Student: The nanobody covers a stretch of β-sheet and neighbouring loops on a bacterial 4-hydroxybenzoyl-CoA thioesterase.

The target is: MKIVHHANYVRYLELARVAWMDEHDRPYRAYVAEGLHFATIRVEVDYRRSAAFDDVLEIATWMEWVRGASLRMSYAIHREGEVLAVAATEHAMVDESGRPRRIPKDRRDALATRALSRRQGA

The starting binder is: QVQLVESGGGLVQPGGSLRLSCAASRSISNVFYMGWYRQAPGKERESVASHIIDSPTYYADSVKGRFTISRDNAKNTVYLQMNSLKPEDTAVYYCTTIDRRTYETSWGQGTQVTVSS

Here is the predicted structure of the unmutated complex.
Amino acid sequence: MKIVHHANYVRYLELARVAWMDEHDRPYRAYVAEGLHFATIRVEVDYRRSAAFDDVLEIATWMEWVRGASLRMSYAIHREGEVLAVAATEHAMVDESGRPRRIPKDRRDALATRALSRRQGA
Amino acid sequence: QVQLVESGGGLVQPGGSLRLSCAASRSISNVFYMGWYRQAPGKERESVASHIIDSPTYYADSVKGRFTISRDNAKNTVYLQMNSLKPEDTAVYYCTTIDRRTYETSWGQGTQVTVSS
């Protein structure tokens, strides 16, 4: 995912996760149609190098792990072979009332095959 | 540190093909980014092709349809297949990776590709 630098990477992490899910899971609206949402429960950002305002940056996004009711995404913001920031987010599945719910089994099993902890030597 | 060693460069006629190899000293299963850059004399280094975890493969417009990046995880090797080579492809080609655990970037020493009639 490419972004124009605006000094606040956190707002782009949600967009990157949704794009990742659209490509590798299912459209996020499919969860919403089932009355399910991923609530963000943790955000981590490590700023390593500065970038110029209006620089075009790329966010590499992948799933680190998925569990019964939660998942972790990892992000690297980079430009031209240089890492500018790294991030991670954790999300719990909730219903429209905010009550904890399990990620649907078929989705959890499919996501597990894509999680980096499942991939060779990860 | 991961050491990267490129090979497979050389002199080739226009229209010819070369396959570049980039051997890594450690497993490449932990990289989120692997790519090829090139630098011609007097020019800035430019990205040619890259493979980013869970992302579509990138190719520079000047090489699309002619170059293909690939990997062999068992051999810890990244490849660049270069077909239909043109004189403007003449450059030193560099392999690069970024480790997802340390976020350190590694570069190879480069391999020369010369396309001339």

Tutor: Every structure and outcome here reflects a computed picture of the interface rather than a measurement. Numbering runs sequentially along each chain, not by an antibody scheme.

Student: Binder Ile53 rests on target Trp62, and binder Ile98 on target Val83. What does I53T+I98E do?

Tutor: It brings a large predicted loss, and no reliable pose emerges. Polar side chains probably suit these greasy contacts poorly, though either replacement could be responsible.

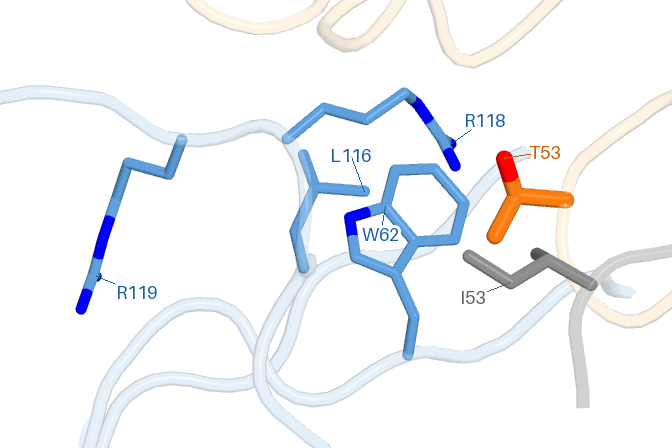
I53T near target Trp62 and Leu116, with the old side chain gray, the new one orange and target residues blue. These views use one predicted model apiece and draw its polar contacts as dashes; the text follows the consensus of the predictions, so the two can differ.

Student: And I98L alone, at that CDR3 contact with target Val83?

Tutor: It is predicted to be tolerated, with no real change, so the template, our best design so far, stays. Leucine still meets Val83, suggesting that a similar hydrocarbon serves.

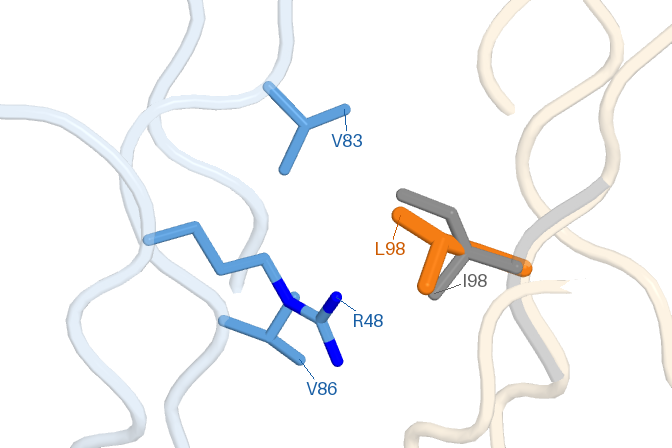
I98L beside target Arg48, Val83 and Val86.

Student: In CDR1, Ser29 grazes target Gln120, while CDR2's Ile52 lies against target Ala60. What about S29Y+I52H?

Tutor: This variant is predicted to bind more weakly. The tyrosine meets target Gln120 and hydrogen-bonds to the Arg119 backbone, and the histidine bonds to target Glu58 and His78. These added contacts don't explain the loss.

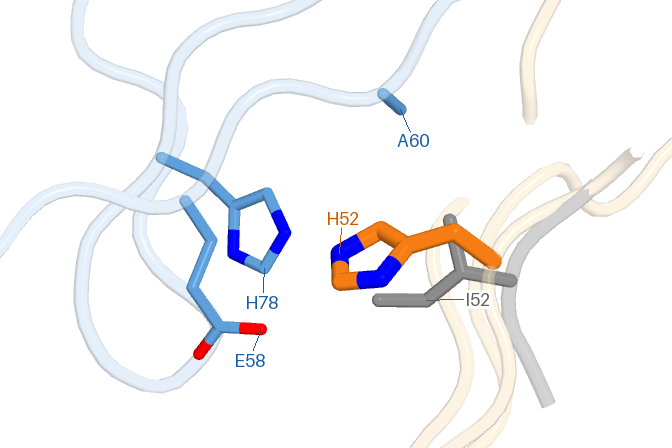
I52H with target Glu58, Ala60 and His78.

Student: Binder Phe32 covers target Ala60, Trp62 and Ala76, sharing the tryptophan with binder Ile53. How does F32L+I53L fare?

Tutor: It is predicted to destabilize the complex, and its placement is uncertain. Both positions stay hydrophobic, so shape may matter, but their effects can't be separated.

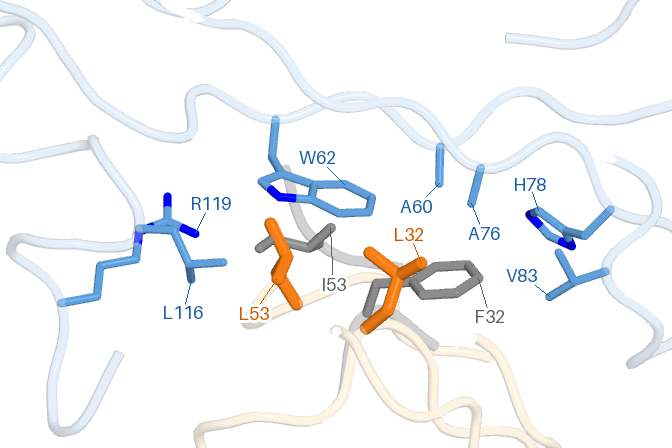
F32L+I53L, overlaid on the template's pose, near target Ala60, Trp62 and Ala76.

Student: Ser55 in CDR2 has no steady partner. What comes of S55T?

Tutor: A predicted gain, making this the template. Threonine reaches target Ala60, plausibly because its extra methyl group offers a small nonpolar contact.

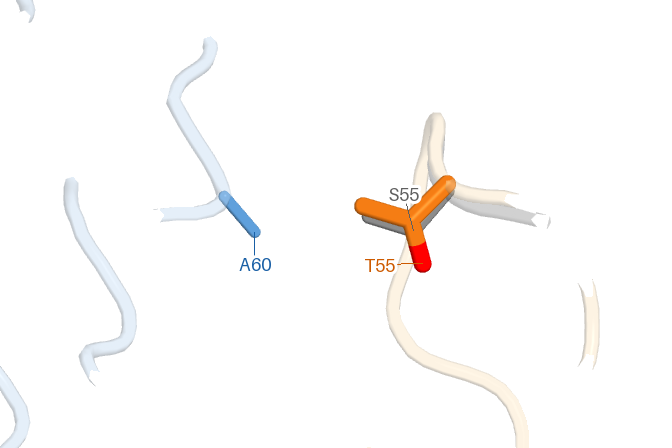
S55T beside target Ala60.

Student: Binder Phe32 now touches target Trp62, Ala76 and Val86. In CDR3, Arg100 pairs with target Glu64 and leans on Leu116, while binder Thr105 hydrogen-bonds to target Arg48. What about F32A+R100Q+T105E?

Tutor: The variant is predicted to bind more tightly, and all three replacements enter the template. Alanine keeps target Trp62, glutamine keeps Leu116 without the salt bridge, and glutamate pairs with target Arg48 and Arg49. Binder Tyr37 also gains a hydrogen bond to target Glu82, though binder Asp54 loses target Arg119. Matching the adjacent arginines with an acid may help, but no replacement earns the credit alone.

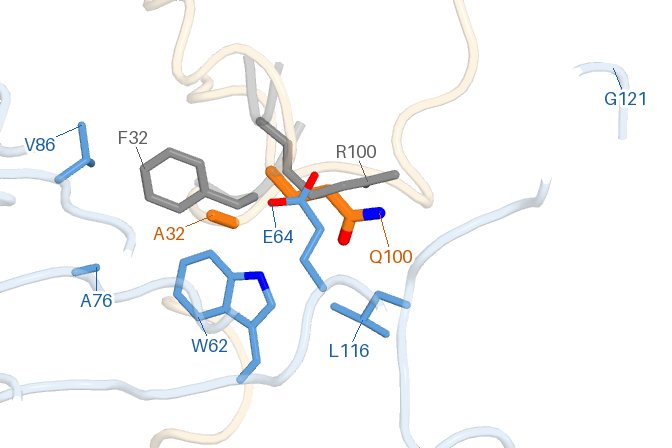
R100Q and F32A among target Trp62, Glu64, Val86 and Leu116.

Student: What if I53H puts a ring where binder Ile53 meets target Trp62?

Tutor: That is predicted to be very damaging. Histidine hydrogen-bonds to Trp62 and touches target Leu116, but binder Tyr37 loses target Glu82 and binder Ile52 loses target Val83. The polar ring may shift the binder at the expense of contacts elsewhere.

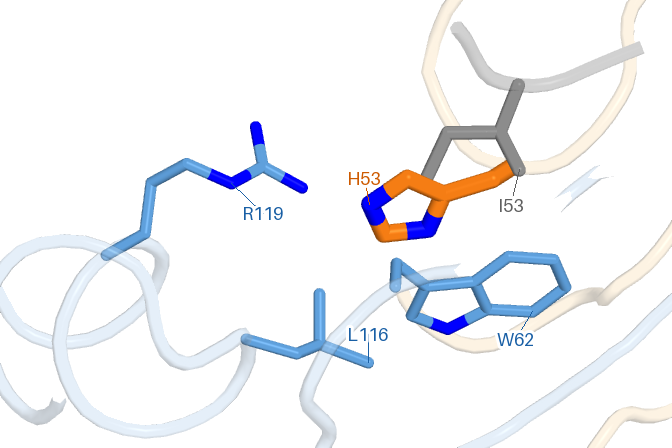
I53H with target Trp62, Leu116 and Arg119.

Student: Binder Asp54 only brushes target Thr61 and Trp62, and binder Arg101 skims target Glu64 and the loop from Leu116 to Arg118. What does D54E+R101P give?

Tutor: A large predicted loss. Glutamate settles against Trp62 and proline hardly reaches Glu64, while binder Gln100 and Tyr103 lose target Leu116 and Ser74, respectively. Proline might distort CDR3, although the longer acid could also be at fault.

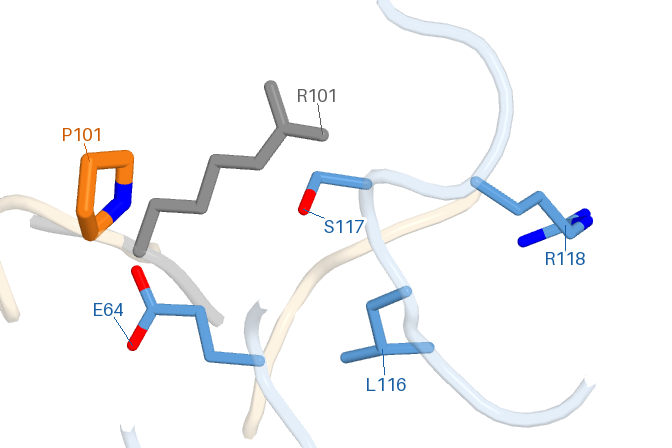
R101P near target Glu64, Leu116, Ser117 and Arg118.

Student: Binder Ile52 now sits on target His78 and Val83, and binder Gln100 on target Leu116. How about I52V+Q100F?

Tutor: Binding is predicted to be much weaker, with no dependable pose. Valine may leave a gap, or the rigid phenyl ring may fit badly.

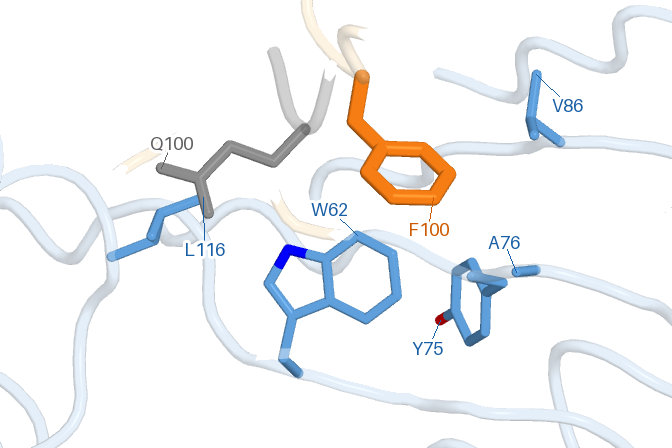
Q100F among target Trp62, Val86 and Leu116.

Student: Binder Tyr33 contacts target Val83, and binder Tyr58 lies over the target's Glu80 and Gly81. What happens with Y33W+Y58K?

Tutor: The pair is predicted to be very harmful, and the binder can't be placed with confidence. Tryptophan could be too bulky, and lysine lacks a flat face to lay over that loop.

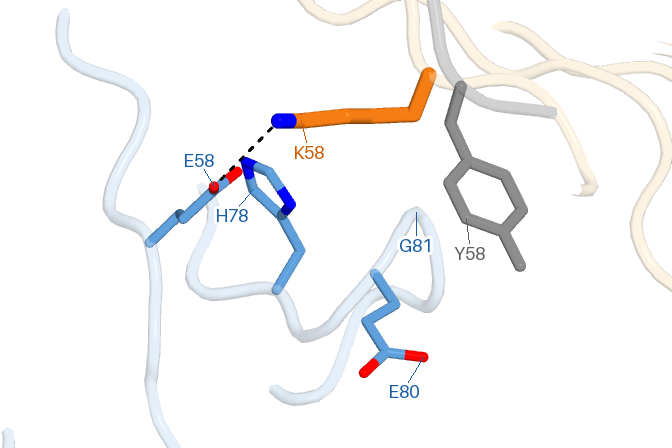
Y58K near target Glu58, His78, Glu80 and Gly81.

Student: And I98D, where the binder's isoleucine touches target Val83?

Tutor: It is predicted to destabilize the complex greatly, leaving no trustworthy contacts. With leucine tolerated and glutamate part of another large loss, this position seems to want a nonpolar side chain.

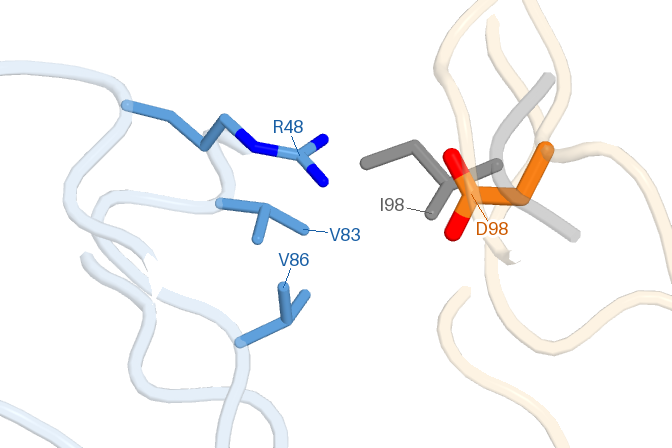
I98D, overlaid on the template's pose, beside target Arg48, Val83 and Val86.

Student: What about I52N, at the binder's contact with target His78 and Val83?

Tutor: The predicted loss is large, and the pose unresolved. Asparagine is similar in size but polar. Since variants carrying histidine or valine here also lose, both isoleucine's greasiness and its shape may count.

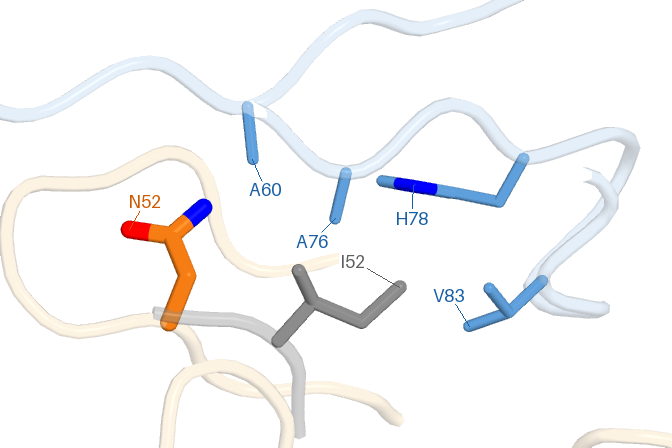
I52N among target Ala60, His78 and Val83.

Student: Y33S+Y58A+R101N changes the binder tyrosines on target Val83 and the Glu80 loop, plus the arginine skimming target Glu64. What follows?

Tutor: The variant is predicted to bind far more weakly. No clear arrangement emerges. Removing both rings probably strips away packing surface, though losing the arginine may contribute.

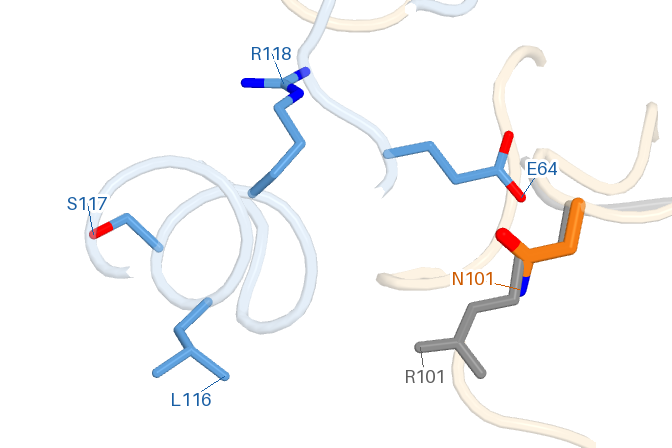
R101N near target Glu64, Leu116 and Ser117.

Student: How does Q100Y do, where the binder's glutamine leans on target Leu116?

Tutor: It is predicted to be severely damaging, without a credible pose. Together with the phenylalanine variant, this suggests that the spot accommodates flexible chains better than aromatic rings.

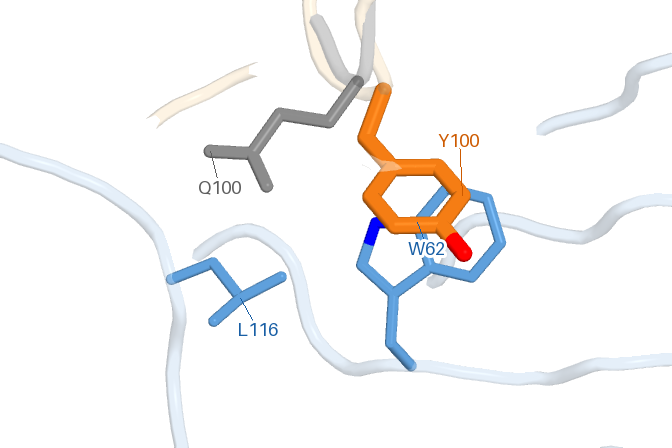
Q100Y, overlaid on the template's pose, beside target Trp62 and Leu116.

Student: Y33F+R101K alters the binder's ring on target Val83 and its positive charge near target Glu64. What is the result?

Tutor: A large predicted loss. Phenylalanine still meets Val83 and lysine stays peripheral. Binder Tyr103 gains a hydrogen bond to the target's Ala87 backbone but stops packing against Ser74, and binder Tyr37 loses its bond to target Glu82. These modest shifts don't readily explain so large a drop.

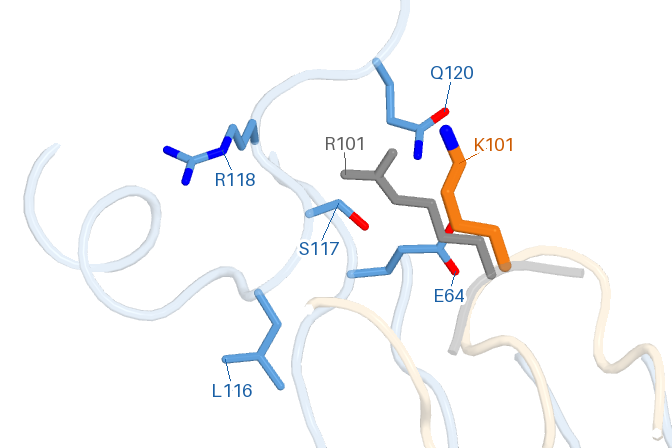
R101K near target Glu64, Leu116 and Gln120.

Student: Binder Asp54 grazes target Thr61 and Trp62. Binder Tyr103 hydrogen-bonds to target Ser74, lies against Ser74, Val86 and Ala88, and bonds through its backbone to target Arg48. What about D54N+Y103F?

Tutor: The pair is predicted to stabilize the complex and joins the template. Asparagine hydrogen-bonds to the target's Thr61 backbone. Phenylalanine keeps the Arg48 bond and nestles against target Trp62, Ser74, Val86 and Ala87, while binder Gln100 adds a bond from its backbone to Trp62. An amide can donate a hydrogen bond where aspartate cannot, and a ring without its hydroxyl may sit more snugly, so either could be helping.

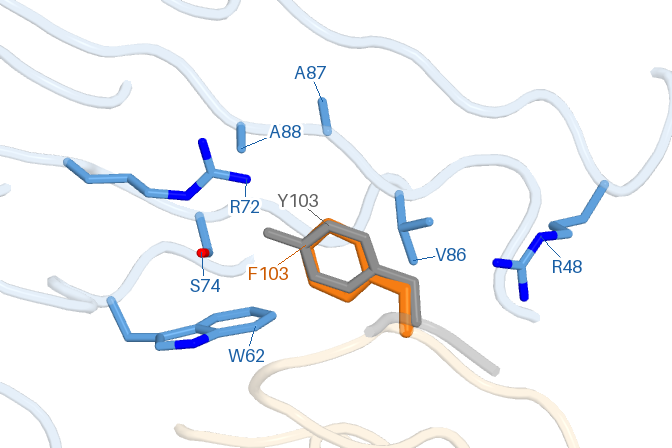
Y103F among target Arg48, Trp62, Ser74, Val86 and Ala87.

Student: Which design comes out best overall?

Tutor: The one carrying F32A+D54N+S55T+R100Q+Y103F+E105's parent replacement, T105E. It is predicted to bind far more tightly than the start, with a confidently modelled interface.

Its sequence is: QVQLVESGGGLVQPGGSLRLSCAASRSISNVAYMGWYRQAPGKERESVASHIINTPTYYADSVKGRFTISRDNAKNTVYLQMNSLKPEDTAVYYCTTIDQRTFEESWGQGTQVTVSS

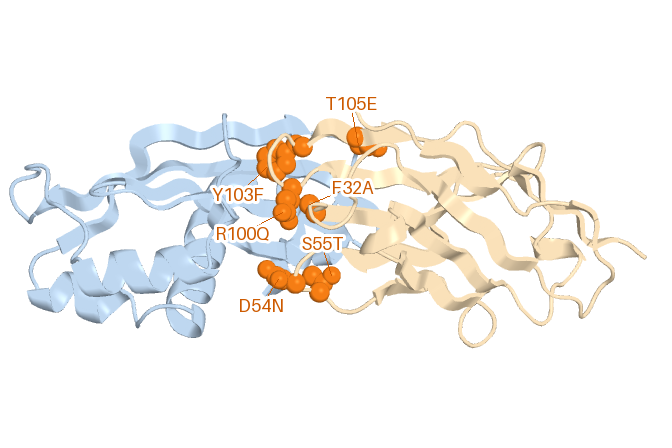
The final complex, with the target pale blue, the binder pale orange and side chains that differ from the start as orange spheres.

Student: So what does this target want from a binder?

Tutor: The predictions favor nonpolar cover for its strands. Binder Ala32, Ile53 and Phe103 gather around target Trp62, and binder Tyr33, Ile52 and Ile98 around target Val83. Threonine is favored over serine at binder position 55, although its contact with target Ala60 doesn't persist in the final model.

Around that core, they favor matched polar partners: binder Glu105 for target Arg48 and Arg49, binder Asn54 for the target's Thr61 backbone, and binder Tyr37 for target Glu82. They also favor keeping binder Tyr58 over the target's Glu80 loop, and binder Gln100 and Arg101 beside target Leu116.

In the binder, they disfavor an acid at 98, polar replacements at 52 or 53, and an aromatic ring at 100. Positions 33, 58 and 101 deserve caution too, though that evidence comes only from combined replacements.